A nanobody against the colicin M immunity protein

The starting design was a 121-residue nanobody that sat across the strands of the colicin M immunity protein, with CDR3 reaching toward a helical region. All structures and binding outcomes here were computed predictions, and none was measured in an assay.

Target: MLLFFSGSEDKGPACYQVSDEQARTFVKNDYLQRMKRWDNDVQLLGTEIPKITWEKIERSLTDVEDEKTLLVPFKAEGPEGKRMYYGMYHCEEGYVEYAND

Starting design: QWQLVESGGGLVQAGGSLRLSCTASGFTLSTFFVGWYRQTAGNEREWVAFISRGGNTFYADSVEGRFTISRDNAKNTVYLQMNSLKPEDTAVYYCAAYLLRRGTGTGSSYWGQGTPVTVSS

In silico complex, binder last:
Amino acid sequence: MLLFFSGSEDKGPACYQVSDEQARTFVKNDYLQRMKRWDNDVQLLGTEIPKITWEKIERSLTDVEDEKTLLVPFKAEGPEGKRMYYGMYHCEEGYVEYAND
Amino acid sequence: QWQLVESGGGLVQAGGSLRLSCTASGFTLSTFFVGWYRQTAGNEREWVAFISRGGNTFYADSVEGRFTISRDNAKNTVYLQMNSLKPEDTAVYYCAAYLLRRGTGTGSSYWGQGTPVTVSS
């Protein structure tokens, strides 16, 4: 208990330590939990468990050790529609922010 | 009222450079995830570059090493510096600002009207 409050941060891995598979798994789990509470996404897709198709993950090529976010693009598709998402995965901070078309 | 306006397009010789600007009025662009897209006649819009709120940059393979996206929050502007231009870069270039979400909301993207770029051989 004591050192749970120590000066060291309980951070997730640095982005260069995160594989594409790990990033996609994190984003999928986060997305499926959150999208159920967003306006209209479930209705647009027609499901709470859409099919996810991954696009190429984008990583900084010039600042590998300073990289703080991964861009994790994906398409979600259900019986009523589909939507393109851009997941901004904040690796060390352990959260995702989303943009969509 | 808010606007997002692209500028800086034009005609340039292959190997040349252009700097595109995307300026917001009526809202603060620094809180947005901003991207550049381009579109040629008869084709779908192609992603070019993104810049995050924290300044992280991402590029399509076709432009990496030649194009640089940057932001100047004091001028409420995002730039696309395009170097070593090729005829294949000829397109109408669009700026898009995305309101990121983690909680409720429908998500939104805001687009400018585009600025045409022609690269002659």

Numbering runs sequentially along each chain, not by an antibody scheme. The binder's F33, F50 and F58 covered a hydrophobic patch formed by target L71, Y86 and M88. From the framework, Y37 hydrogen-bonded to target Y86, W47 lay against target E58, and D61 paired with target K56. In CDR3, Y98 rested on target A99 and N100, while R101 leaned on target W38 and formed a salt bridge with target D41. Each new design was made from the best so far, the parent sequence.

The first design changed F to I at position 50, and its predicted affinity was lower than that of the parent sequence. This CDR2 phenylalanine had lain against target L71 and Y86, and with isoleucine the binder could not be placed reliably. Hydrophobicity alone may not replace the reach and flat face of the ring.

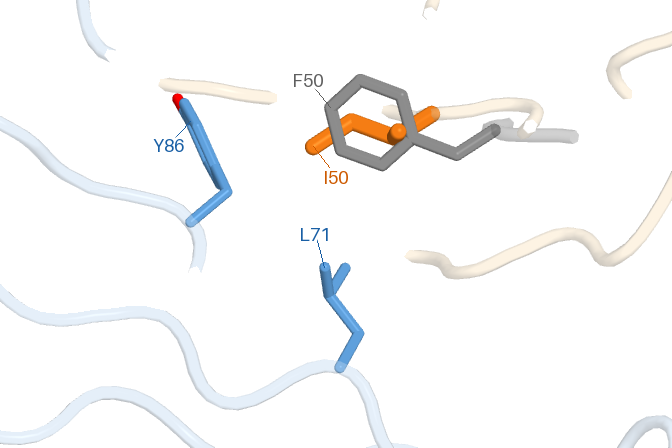
F to I at position 50, with the old side chain in gray, the new one in orange, and target L71 and Y86 in blue. Throughout, dashed lines are the polar contacts of just the one model drawn; some don't hold up in repeat predictions, and the text doesn't count them.

With F to S at position 50, N to D at 56, G to I at 105 and S to G at 109, the target was predicted to be engaged less well. In the parent sequence, N56 hydrogen-bonded to target T69, G105 bonded to the backbone of target D39, and S109 grazed target N100. No dependable pose emerged. Losing the F50 ring was a plausible cause, but the mutations could not be separated.

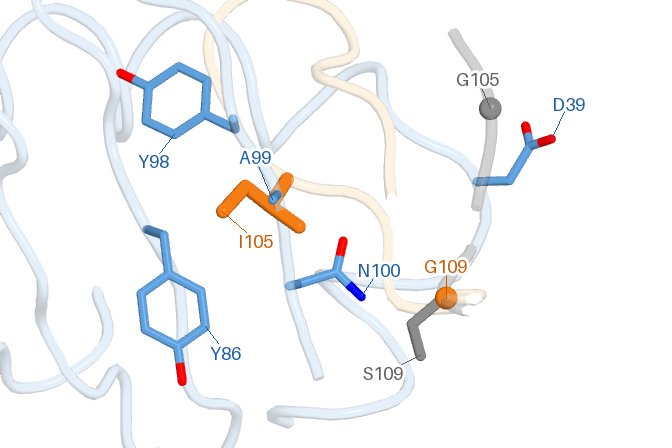
G to I at 105 and S to G at 109, laid onto the earlier pose, with target D39, Y98 and N100.

Changing F to I at position 58 and G to Y at 107 was modelled as detrimental to binding. F58 had covered target E58, L70, L71 and M88, whereas G107 only brushed target N100. The pair removed bulk from CDR2 and added it to CDR3, but the resulting complex was too uncertain to show what either side chain did.

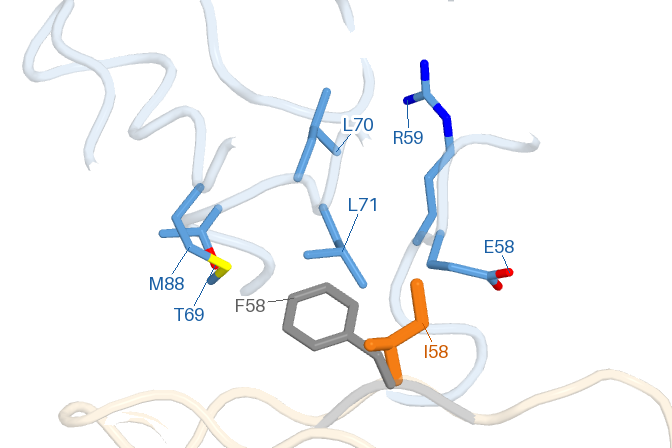
F to I at position 58, laid onto the earlier pose, with target E58, L70, L71 and M88.

For G to N at position 105, estimated affinity was close to that of the parent sequence, which was retained. The backbone hydrogen bond to target D39 gave way to a glancing contact with target W38, and target L71 exchanged binder F33 for W47 as a neighbor. That backbone bond seemed to be dispensable.

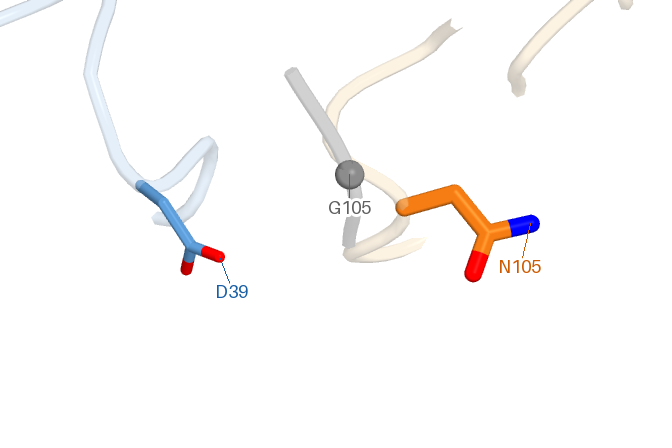
G to N at position 105, beside target D39.

With F to M at position 58, L to M at 100, R to H at 101 and G to H at 105, modelled engagement was poorer. L100 had rested on target E97 and A99. Histidine is shorter than arginine and mostly uncharged, so it would hardly reproduce the salt bridge to target D41, but without a trustworthy pose no single mutation could be blamed.

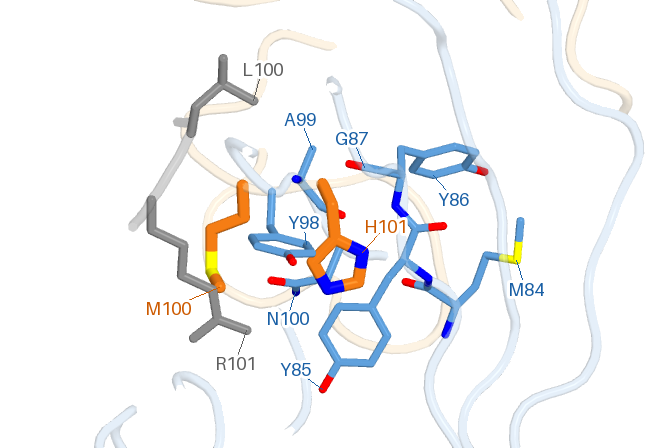
R to H at 101 and L to M at 100, laid onto the earlier pose, with target Y98, A99 and N100.

On its own, R to W at position 101 was predicted to harm binding. Besides meeting target W38 and D41, the arginine had hydrogen-bonded to target N100 and, through its backbone, to target Y98. The variant had no well-defined placement. A rigid, bulky indole perhaps could not fit where the flexible, charged chain had lain.

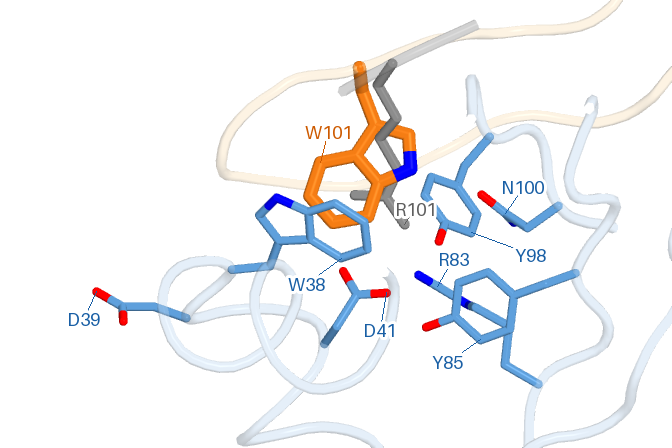
R to W at position 101, with target W38, D41, Y98 and N100.

The design with F to L at position 33 had a higher estimated affinity and became the parent sequence. This CDR1 residue kept target M88 and let go of target L71. Meanwhile W47 picked up target L71, F58 reached target R59, and L100 met target Y98. A smaller hydrophobic residue probably let the surrounding side chains settle closer.

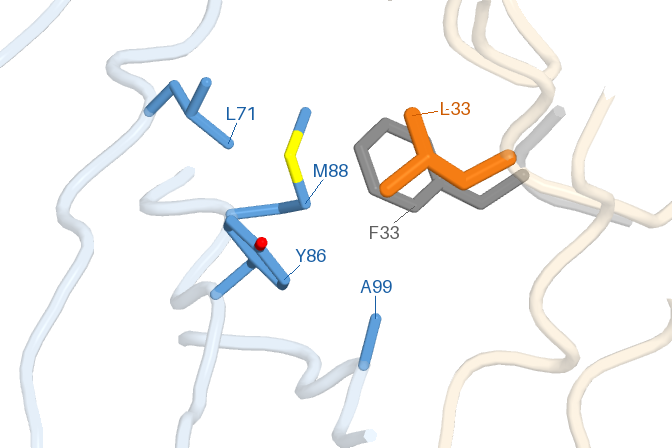
F to L at position 33, with target L71, Y86, M88 and A99.

With T to H at position 57 and Y to F at 59, the target was predicted to be engaged better, and both mutations were carried forward. T57 had made a backbone hydrogen bond to target L61, which Y59 also lay against. Their replacements only skimmed target S60 and E58, respectively. Farther off, T106 gained a hydrogen bond to target N40 and L100 left target Y98. These contacts did not readily explain the gain.

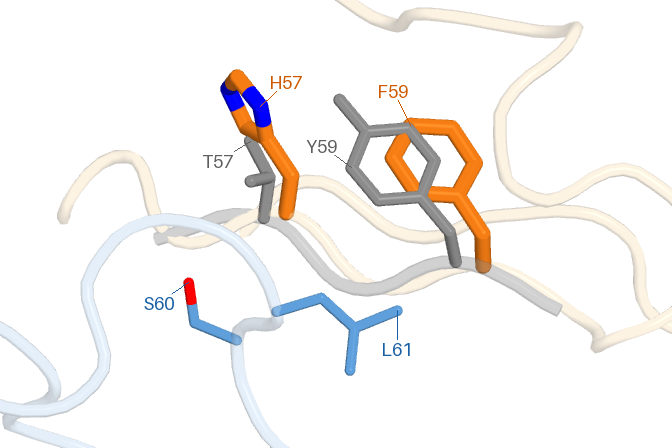
T to H at 57 and Y to F at 59, near target S60 and L61.

Together, F to Y at position 59, Y to H at 98 and R to N at 101 were expected to weaken binding. Little changed at 59. H98 still touched target A99 but lost target N100 and the hydrogen bond to target D101, while N101 made only faint contacts and no salt bridge. Binder Y37 also lost its bond to target Y86. Shrinking both CDR3 side chains may have removed support without replacing it.

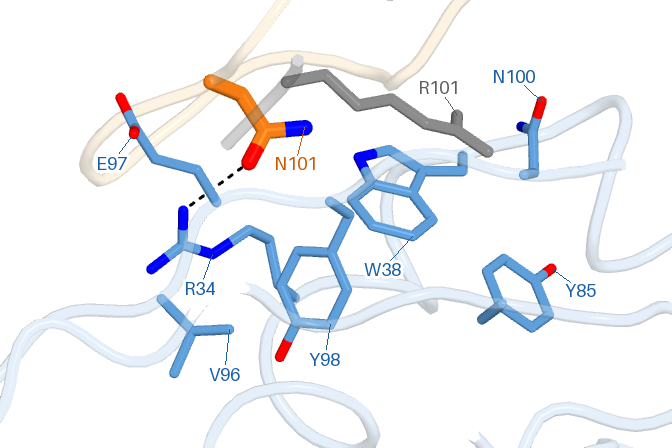
R to N at position 101, with target R34, W38, E97 and Y98.

Computed affinity fell below that of the parent sequence with L to V at position 33, L to F at 99, R to K at 101 and T to V at 104. The binder shifted, and V33 touched target M88 and E97, but none of the new CDR3 residues held a lasting contact. L99 and T104 had had little contact to lose. At 101, keeping the positive charge was not enough to keep the salt bridge to target D41.

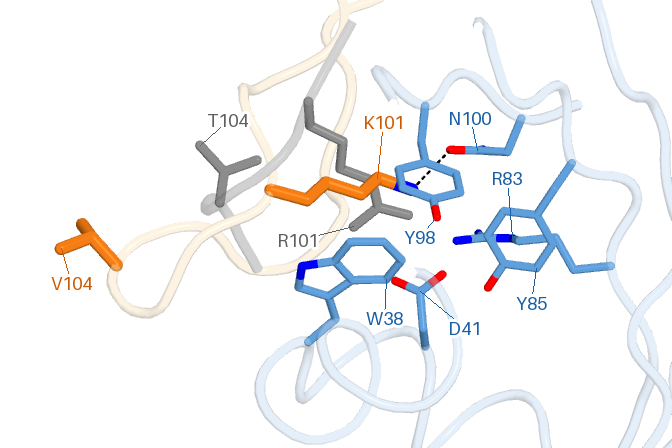
R to K at 101 and T to V at 104, with target W38, D41 and Y98.

With R to S at position 53, N to S at 56, Y to W at 98 and R to L at 101, predicted engagement improved, giving a new parent sequence in a shifted pose. S53 hydrogen-bonded to target E97 in place of the old salt bridge, and S56 bonded to and nestled against target T69, which N56 by then only grazed. W98 covered target A99 and N100, its hydrogen bond now going to N100 instead of target D101. Binder Y37 turned from target Y86 to bond with target D101 and the N100 backbone. L101 had no steady partner, so the arginine could be spared in this setting, presumably because the new contacts compensated.

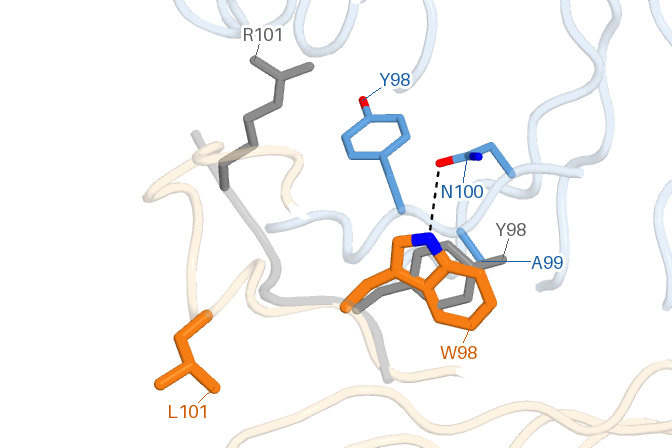
R to L at 101 and Y to W at 98, with the old binder laid onto the new pose beside target Y98, A99 and N100.

The combination of W to L at position 98, G to E at 103, G to I at 105 and T to D at 106 was computed to be unfavorable for binding. The pose moved, with L98 lying on target Y86 and D101 instead of A99 and N100, and Y37 losing its bond to the target N100 backbone. E103 gained a salt bridge to target R37, while I105 and D106 made little or no contact. The new charge pair apparently could not offset the losses around the indole's site.

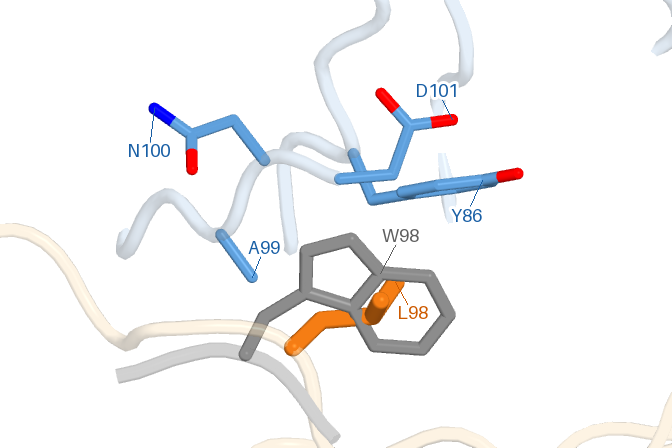
W to L at position 98, with the old binder laid onto the new pose beside target Y86, A99, N100 and D101.

For S to W at position 56 with H to R at 57, estimated affinity was far lower than that of the parent sequence. W56 lay against target K68, giving up the serine's close, hydrogen-bonded fit with target T69. R57 merely brushed target S60, where histidine had held no stable contact. The site by target T69 probably suits a small polar group, although the arginine may have shared the blame.

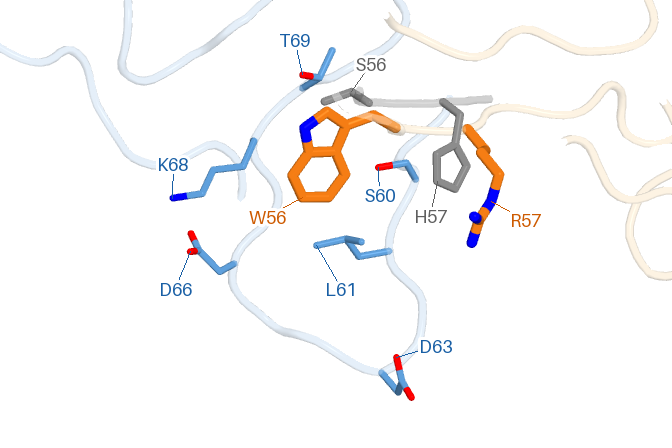
S to W at 56 and H to R at 57, with target S60, K68 and T69.

With F to Y at position 50, the target was modelled as far less well engaged. F50 had by now spanned target L71, Y86, M88 and A99, and tyrosine kept only L71. The binder shifted, parting L33 from target E97 and Y37 from target N100 and D101. The added hydroxyl probably found neither room nor a partner in this hydrophobic patch.

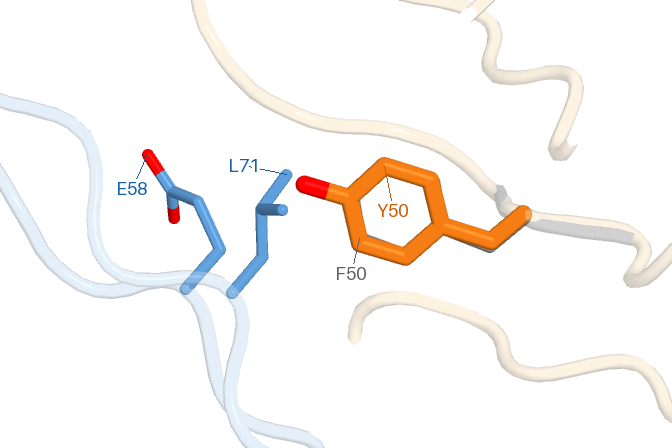
F to Y at position 50, with the old binder laid onto the new pose beside target E58 and L71.

Changing G to Y at position 107 was predicted to benefit binding, and the mutation was kept. Glycine had made no persistent contact, whereas tyrosine lay against target W38 and Y98 and hydrogen-bonded to target N100 and the target Y98 backbone. A ring with a polar tip seemed well matched to this partly aromatic, partly polar surface. The same mutation had fared poorly in the starting design alongside I58, so its companion or its background evidently mattered.

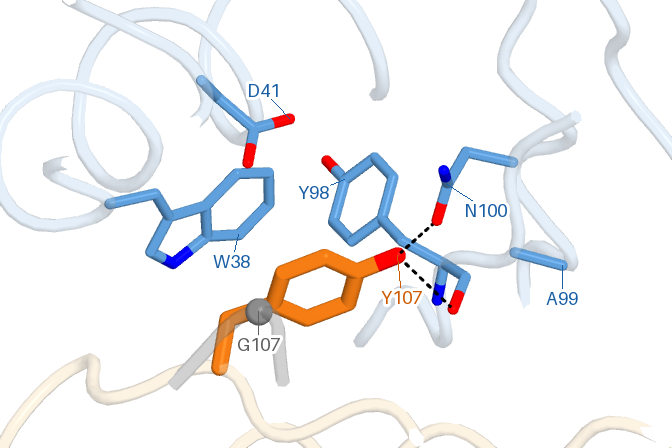
G to Y at position 107, with target W38, D41, Y98 and N100.

The design with F to I at position 58, F to Y at 59 and L to D at 101 had a higher predicted affinity and became the parent sequence. I58 kept target E58, R59 and L71 but released T69, L70 and M88. Y59 grazed target E58, and binder D101, like the leucine, had no steady partner. In the framework, Y37 traded target D101 for Y86, W47 regained target E58, and D61 formed its salt bridge with target K56. A smaller residue at 58 may have let the framework close in, though no mutation was isolated.

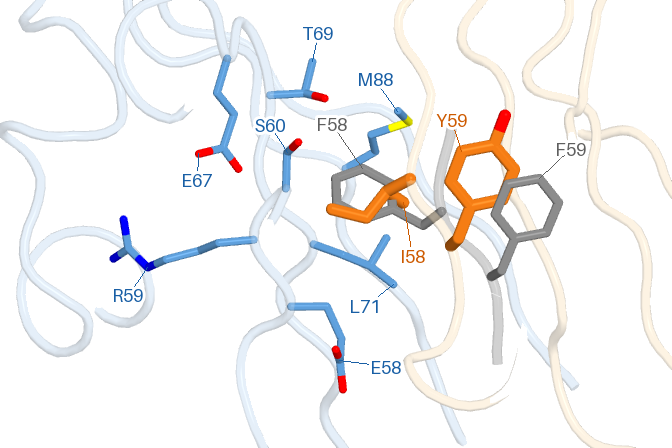
F to I at 58 and F to Y at 59, with target E58, R59, L71 and M88.

With I to V at position 58 and Y to F at 107, the target was predicted to be engaged about as well as by the parent sequence, which stayed. V58 touched target L71 and M88 but no longer E58 or R59. F107 remained on target W38 and Y98, losing target D41 and the tyrosine's hydrogen bonds. The ring may therefore matter more than the hydroxyl, although new bonds from Y37 to target D101 and from W98 to target N100 could have masked a cost.

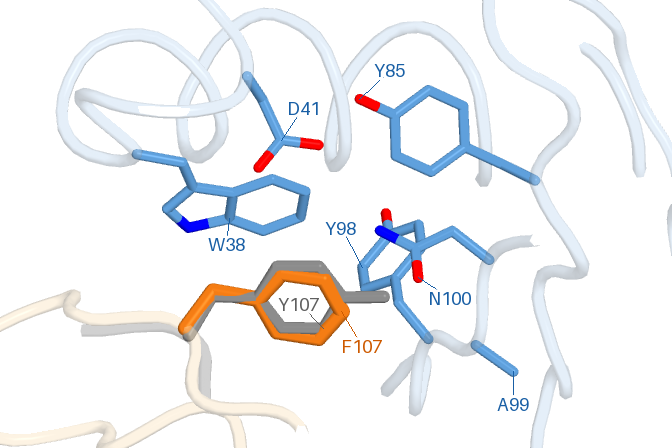
Y to F at position 107, with target W38, D41, Y98 and N100.

The best design overall carried L33, S53, S56, H57, I58, W98, D101 and Y107, and was predicted to bind far better than the starting design, with a confidently modelled interface.

Final design: QWQLVESGGGLVQAGGSLRLSCTASGFTLSTFLVGWYRQTAGNEREWVAFISSGGSHIYADSVEGRFTISRDNAKNTVYLQMNSLKPEDTAVYYCAAWLLDRGTGTYSSYWGQGTPVTVSS

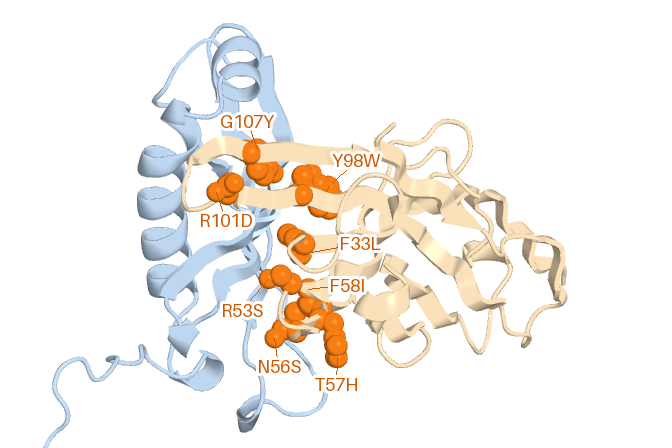
The whole final complex, with the target in pale blue, the binder in pale orange, and side chains that differ from the start as orange spheres.

The predictions favor a binder that covers target L71, Y86 and A99 with phenylalanine at 50, flanked by aliphatic residues at 33 and 58 and supported by framework Y37, W47 and D61. They favor small hydrogen-bonding side chains at 53 and 56, facing target E97 and T69, and tryptophan at 98 over target A99 and N100, though these arrived together. At 107 they favor an aromatic ring against target W38 and Y98. They argue against replacing F50, even with tyrosine, and more tentatively against bulk at 56 or a smaller residue at 98. Giving up the binder's R101 was favored only when new contacts formed elsewhere in a shifted pose, so a side chain is best judged in the interface it will actually occupy.